# Antibody substitutions against a Roadblock/LAMTOR2 domain

The target was a bacterial Roadblock/LAMTOR2 domain-containing protein, possibly one domain of a longer chain. Its site comprised a helical stretch, neighbouring acidic loops and a strand's end.

Target sequence: MLETLDRLKSSSGVLAVILTDLDGAILYTASDMDIAPPLVRGMILSFAGYMQQIVTQLDMGKLTEVDVETTTGRIMVVRTKDSVLSILTTRQSNLGIIRIAMGRALKDLSESA

Starting antibody Fv: VH: QVQLQESGAEVMKPGASVKISCKATGYIFTLHQMEWMKQRPGGGLEYIGEINPLNGIKYYNEKFKGKATFTADTSSNTAYMQLSSLTSEDSAVYYCARLTISGLYWGQGTTLTVSS VL: DIELTQSPATLSVTPGDSVSLSCRASQSVRKFLHWYQQKSHEPPRLLIKYASTLESGIPSRFSGSGSGTDFTLSINSVETEDFGMYFCGQFYELPLTFGGGTKLEIK

Modelled complex:
Amino acid sequence: MLETLDRLKSSSGVLAVILTDLDGAILYTASDMDIAPPLVRGMILSFAGYMQQIVTQLDMGKLTEVDVETTTGRIMVVRTKDSVLSILTTRQSNLGIIRIAMGRALKDLSESA
Amino acid sequence: QVQLQESGAEVMKPGASVKISCKATGYIFTLHQMEWMKQRPGGGLEYIGEINPLNGIKYYNEKFKGKATFTADTSSNTAYMQLSSLTSEDSAVYYCARLTISGLYWGQGTTLTVSS
Amino acid sequence: DIELTQSPATLSVTPGDSVSLSCRASQSVRKFLHWYQQKSHEPPRLLIKYASTLESGIPSRFSGSGSGTDFTLSINSVETEDFGMYFCGQFYELPLTFGGGTKLEIK
């Protein structure tokens, strides 16, 4: 599991990888960002919470994935059955390569359980 | 202007429970985690934990699991910390603080005295 | 947990002296270390964020340096209002932890 997440972090253009359980406890963090990982975690959890409220009010079930593109990069948040994986990238990152690396990490997380 | 107003000083007997409040004004309460700290007389600061007011997600320092319980009321913009099974070791000043990219914004502190 | 060790525990100086306070982390916190000042009966006040960035409104006689495990707070020409307690705190991982403090007192 750690090896797969380390590999995801090492992918070109990946600035941060944060894994929490559903209660928000940090299970993995690796970041090149100038913002402290606990603060980034808190910001992402609040954002995902707002998105889940919208999903619930529209009767669309449970939030599974959020993908946000900005002028400088991308924020991707994926909820699994027991965890939340968050990835922050540069704008120049190759999304296809990153999504393949994400898929491998998510598969390893499910198999390690 | 950002303000964290904590409840007033408490004097409690051993074995009791106390609930300290922290009312937030001047910012969007649900966008920032609320941190809680303990400072014993003449001592340094200890981190108790935090709560995300939007979704209720909590983190407790292992030293305070079973001692502290966090809640938040978004209708009143107030965070709460309950301390249970009080002992003299719980006598301290308790701070709430809002964690931001620029650091912590602290409440004025709540003094708790536990005496028999 | 990341331990922060501050030294010395007490500094006795006269106004006009220049001082340095040390904070050592048990493992790297990169630059995610803040310095706080605390006067009697007051909450802590942020002085230096991210090891070396002066908080708005803090006098330029305060400065911070270091990264990783070794950090220093410097006060150039101590003034009477500077006496009090100084804490370092790390914001790299949970639980957040603080140093034991350095008391700056008049000689």

All structures and binding effects here were computed, not measured in a laboratory. Numbering runs sequentially along each chain, following no antibody scheme. Binder residues carry VH or VL; all others are the target's. Each round modified the incumbent, the best design so far.

## Round 1: VH N55Q + VH I101P

VH N55 in CDR-H2 hydrogen-bonded to the L45 backbone, and VH I101 in CDR-H3 lay against L39. The variant was predicted to outperform the starting design and became the incumbent.

Glutamine kept the bond and reached G49, proline only grazed L39, and the VH L31 backbone gained a bond to S46. The longer amide may have fitted the helix better, but neither substitution was tested alone.

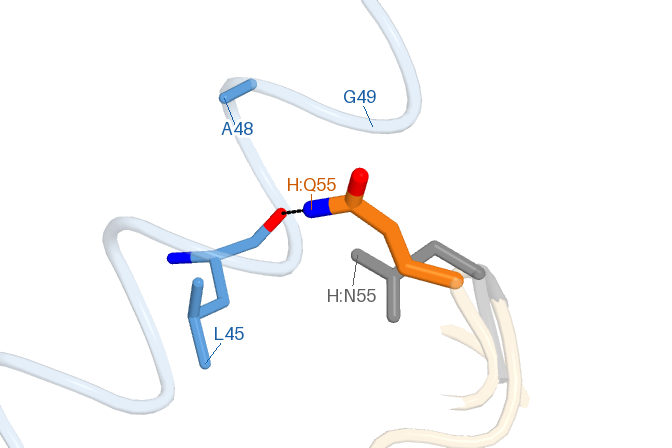
VH N55Q near target L45, A48 and G49, with the old side chain gray, the new orange and the target blue. These views use one predicted model apiece and draw its polar contacts as dashes; the text follows the consensus of the predictions, so the two can differ.

## Round 2: VH T30L

VH T30 in CDR-H1 hydrogen-bonded to target Y50. Modelling suggested that leucine made the binder less potent than the incumbent.

It merely brushed S46, and VH I57 lost G24 and L45. Removing the hydroxyl, and with it the bond, was the likely cost.

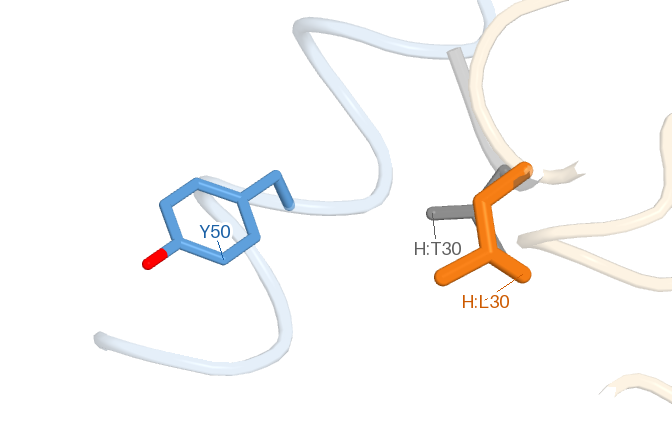
VH T30L beside target Y50.

## Round 3: VL F32Y + VL L94H

VL F32 in CDR-L1 covered D34, I35, A36 and P37, while VL L94 in CDR-L3 met P38. Once both were replaced, the computed interaction weakened sharply.

No reliable pose emerged. Both substitutions added polarity against a proline-rich patch, a possible but unconfirmed cause.

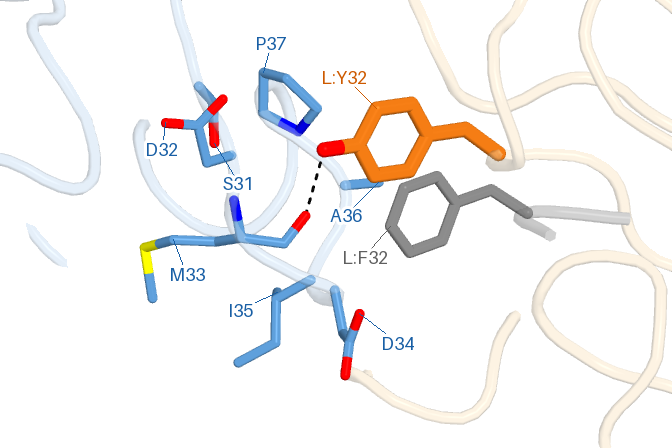
VL F32Y with target S31 through P37.

## Round 4: VH L99V + VL F32G

VH L99 in CDR-H3 rested on L39, and VL F32 spanned D34 through P37. Following these substitutions, predicted binding was severely impaired.

The model could not place the binder with confidence. Shrinking both side chains plausibly removed too much hydrophobic surface.

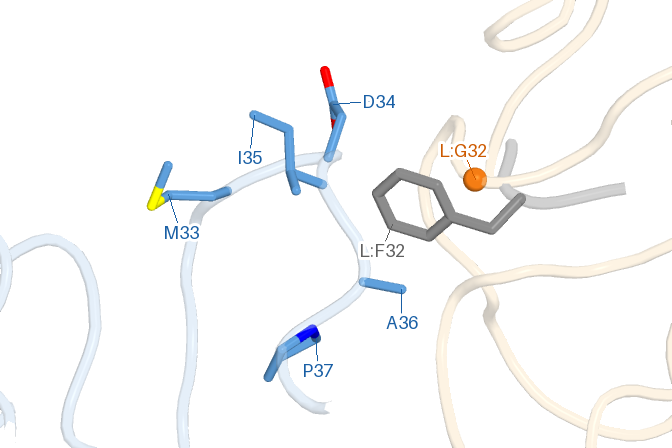
VL F32G with target M33 through P37.

## Round 5: VH T30S + VH N52S

VH T30 bonded to target Y50, and VH N52 in CDR-H2 to S46. Per the model, the pair probably impaired recognition.

VH S30 kept its bond, but VH S52 only skimmed L45. Although VH Q33 gained a bond to the G42 backbone, serine at VH 52 was perhaps too short to replace asparagine.

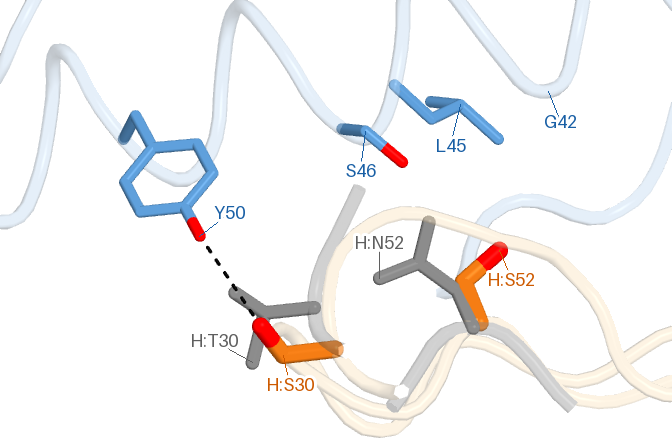
VH T30S + VH N52S near target G42, L45, S46 and Y50.

## Round 6: VH T100Y + VL F32Q

VH T100 in CDR-H3 grazed L39, while VL F32 lay across D34 through P37. The variant was predicted to perform far worse than the incumbent.

Its pose was uncertain. Tyrosine may have crowded CDR-H3, or glutamine may have been a poor substitute for a flat ring.

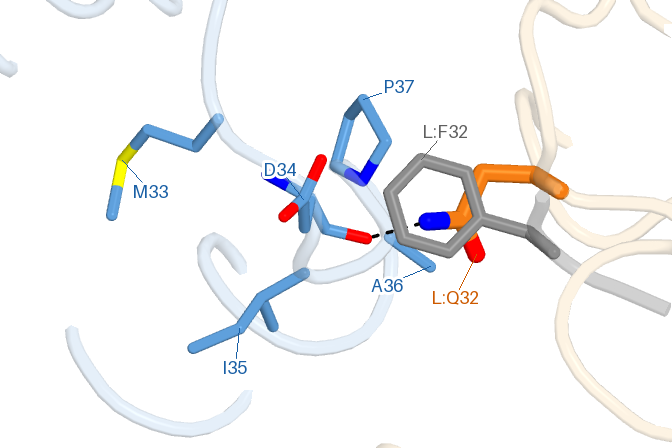
VL F32Q with target M33 through P37.

## Round 7: VL F32V

VL F32, lying over D34 through P37, was this time replaced alone. Valine was expected to make the binder less potent.

It reached only A36. VL Y50 picked up contacts with D34 through A36, but VL K31 lost its salt bridge to D34. Hydrophobicity without the ring's breadth seemed insufficient.

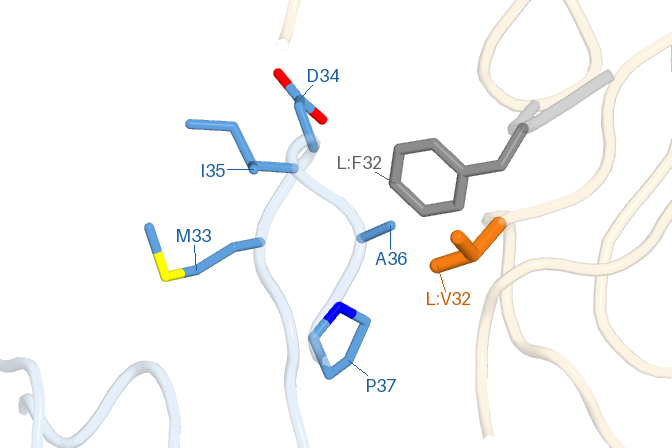
VL F32V with target M33 through P37.

## Round 8: VH L31K + VL Y50F

VH L31 in CDR-H1 leaned on target Y50 and bonded through its backbone to S46; VL Y50 in CDR-L2 brushed D34. With both changed, the modelled interaction weakened.

Phenylalanine still brushed D34, but lysine made no lasting contact, and VH T30 and VH Q55 lost their hydrogen bonds. A flexible, charged side chain may have unsettled this edge.

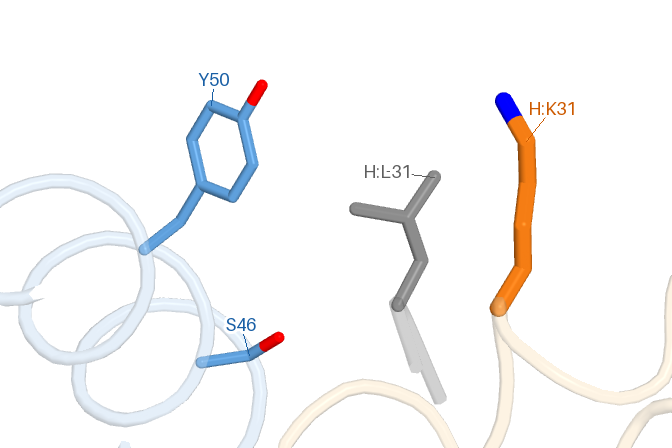
VH L31K near target S46 and Y50.

## Round 9: VH T30Y + VH P101A

VH T30 bonded to target Y50, and VH P101 lightly touched L39. The resulting complex showed greatly impaired predicted binding.

Tyrosine traded the bond for packing on target Y50, alanine stayed marginal, and VH I57 again lost G24 and L45. Added bulk or the loss of proline's rigidity could have been responsible.

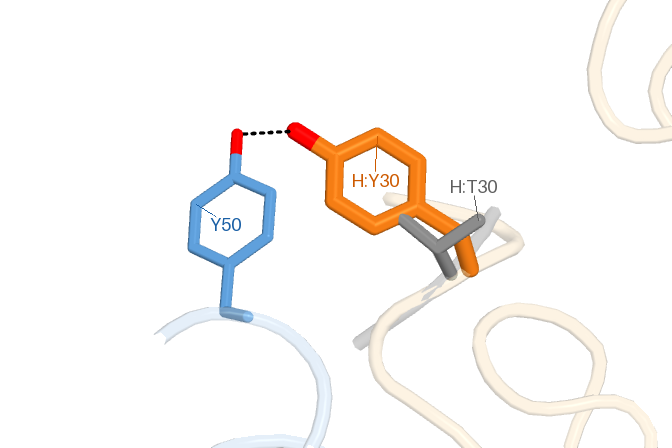
VH T30Y beside target Y50.

## Round 10: VH L31I + VH G103D

VH L31 contacted S46 and target Y50, whereas VH G103 in CDR-H3 had no stable target contact. Per the model, the pair probably enhanced recognition, and it joined the incumbent.

Isoleucine kept the backbone bond to S46 but left target Y50, against which VH T30 now packed. VH N52 gained a bond to the G42 backbone, while aspartate made no steady contact. Either substitution might have helped by adjusting loop shape.

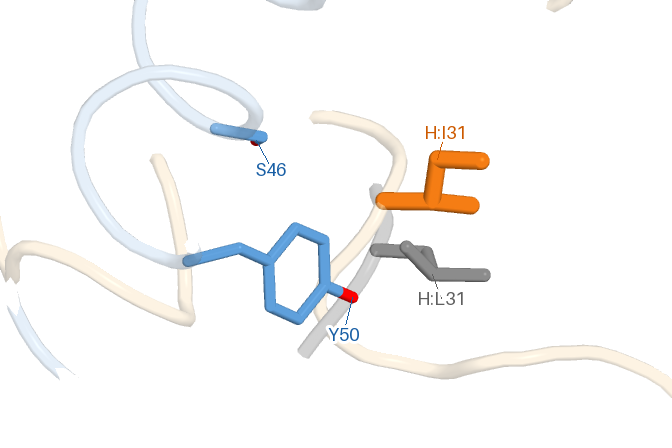
VH L31I near target S46 and Y50.

## Round 11: VH N52F + VL Y50N

VH N52 bonded to S46 and the G42 backbone; VL Y50 grazed D34 and A36. The variant performed worse than the incumbent in the predictions.

Phenylalanine lay against R41, G42 and L45, while asparagine barely reached D34. As with serine, VH 52 lost its hydrogen bonding, which the extra packing apparently did not repay.

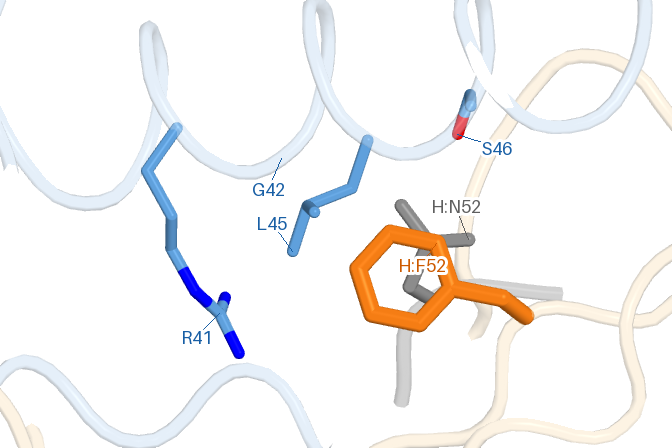
VH N52F near target R41, G42, L45 and S46.

## Round 12: VH L99I

VH L99 rested against L39. Its isomer was predicted to reduce potency.

Isoleucine still met L39, but VH Q33 and VH N52 lost their G42 contacts. Branching nearer the backbone may have shifted how VH sat on the helix.

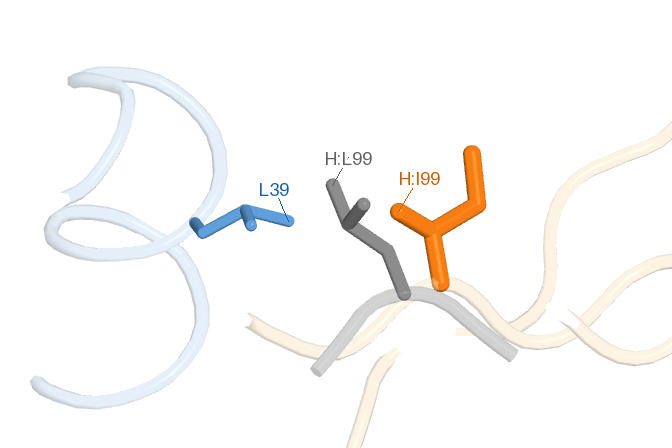
VH L99I beside target L39.

## Round 13: VH L54G + VH P101A

VH L54 in CDR-H2 covered S46, G49 and target Y50, and VH P101 by now sat against L39. After both substitutions, the computed interaction weakened.

Glycine barely reached target Y50, and alanine only skimmed L39. CDR-H1 rearranged its contacts, but probably could not offset the lost nonpolar surface.

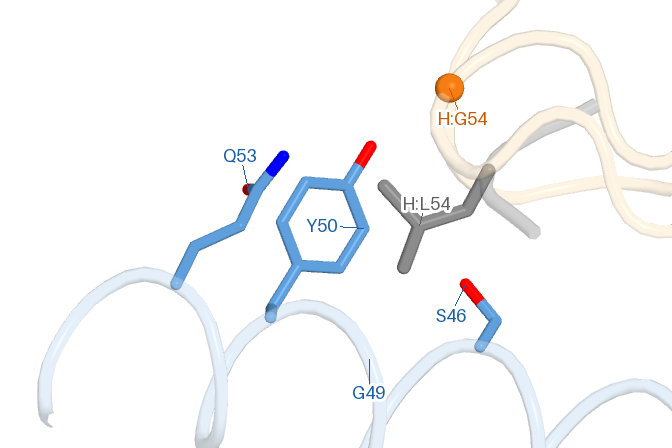
VH L54G near target S46, G49, Y50 and Q53.

## Round 14: VH T100V + VL R30K

VH T100 grazed L39, and VL R30 in CDR-L1 hydrogen-bonded to the S31 backbone. Following these conservative changes, predicted binding fell steeply.

Valine still grazed L39, while lysine lost the bond and only brushed D32. Arginine's guanidinium may have suited backbone carbonyls better, though threonine's hydroxyl could also have mattered.

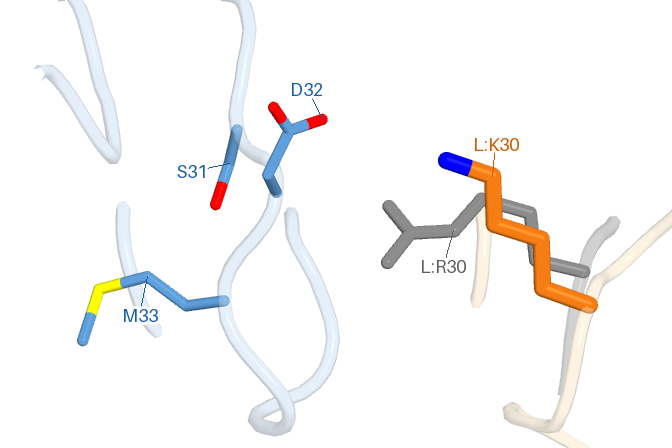
VL R30K near target S31, D32 and M33.

## Round 15: VH T100P + VL Y50F

VH T100 lightly touched L39, as VL Y50 did D34 and A36. Per the model, the pair probably impaired recognition severely.

No dependable pose resulted. Such faint original contacts did not explain the drop, though proline might have distorted CDR-H3.

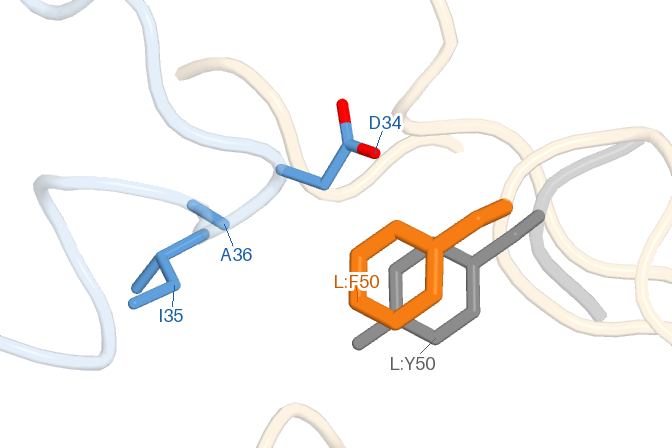
VL Y50F near target D34, I35 and A36.

## Round 16: VH H32Y

VH H32 in CDR-H1 lay against M43. The tyrosine variant was predicted to perform better and became the incumbent.

It kept that contact and added no partner, while VH T30 stopped packing on target Y50. The contacts left the gain unexplained, but a larger, less polar ring plausibly suited methionine.

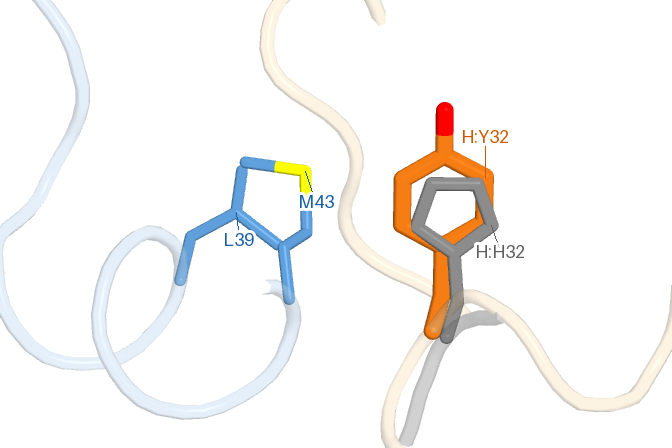
VH H32Y near target L39 and M43.

## Round 17: VL F32W + VL Y92L

VL F32 covered D34 through P37, and VL Y92 in CDR-L3 pressed on P37. The pair was expected to make the binder far less potent.

Tryptophan retained its predecessor's contacts, but leucine only skimmed P37 and P38, and VH N52 and VH Q55 lost their bonds to the target backbone. Losing a ring against proline, or accommodating a bigger one nearby, may have displaced the binder.

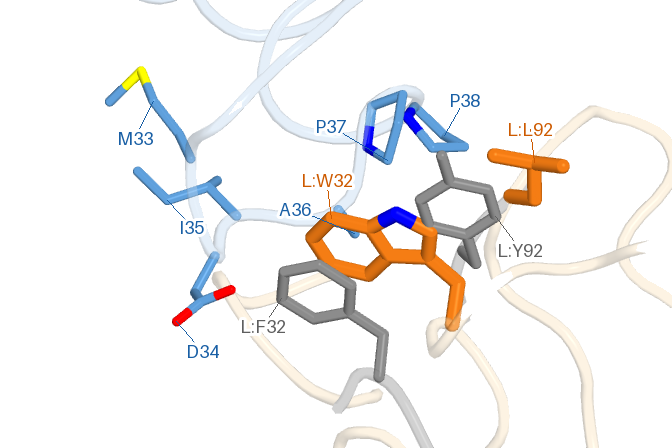
VL F32W + VL Y92L with target M33 through P38.

## Round 18: VH L54F + VL F91H

VH L54 covered S46, G49 and target Y50; VL F91 in CDR-L3 grazed A36 and P38. With both replaced, the modelled interaction weakened.

Phenylalanine left S46 for Q53, and histidine packed against A36, P38 and L39. However, the salt bridge from VH E50 to R41 disappeared, perhaps outweighing the added packing.

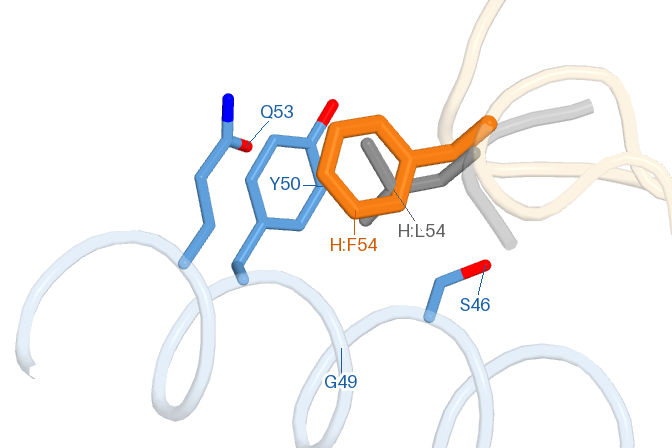
VH L54F near target S46, G49, Y50 and Q53.

## The resulting design

The best design came from round 16 and carried VH L31I + H32Y + N55Q + I101P + G103D, with VL unchanged. It was predicted to bind far better than the start, with moderate confidence in its interface.

Final sequence: VH: QVQLQESGAEVMKPGASVKISCKATGYIFTIYQMEWMKQRPGGGLEYIGEINPLQGIKYYNEKFKGKATFTADTSSNTAYMQLSSLTSEDSAVYYCARLTPSDLYWGQGTTLTVSS VL: DIELTQSPATLSVTPGDSVSLSCRASQSVRKFLHWYQQKSHEPPRLLIKYASTLESGIPSRFSGSGSGTDFTLSINSVETEDFGMYFCGQFYELPLTFGGGTKLEIK

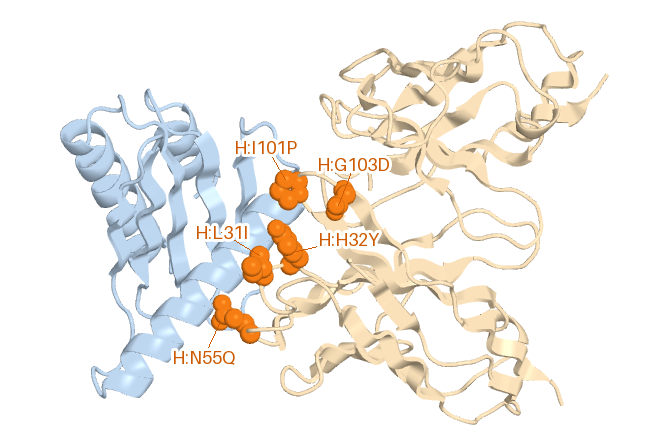
The final complex, with the target pale blue, the binder pale orange and the altered side chains as orange spheres.

## What this target wants

Along the helix, the predictions favored well-sized hydrogen-bonding groups: VH T30 for target Y50, VH N52 for G42 and S46, and VH Q55 for the L45 backbone. Around them they favored packing by VH I31's neighbour VH Y32 on M43, VH L54 over G49, and VH P101 against I35, L39 and M43. Leucine beat isoleucine at VH 99. VH E50 supplied a salt bridge to R41, and VH I57 covered G24 and L45.

At the loop and the helix's start, the favored design had VL R30 bonding to backbone, VL K31 pairing with D34, rings at VL F32 and VL Y92 against P37, and VL L94 on P38.

The predictions argued against bulk at VH 30, lysine at VH 31, losing the amide at VH 52, and replacing VL F32 or VH T100. Most of those changes came in pairs, so individual blame remained uncertain. Overall, they favored modest refinements that preserved the hydrogen bonds and salt bridges over extra packing that displaced them.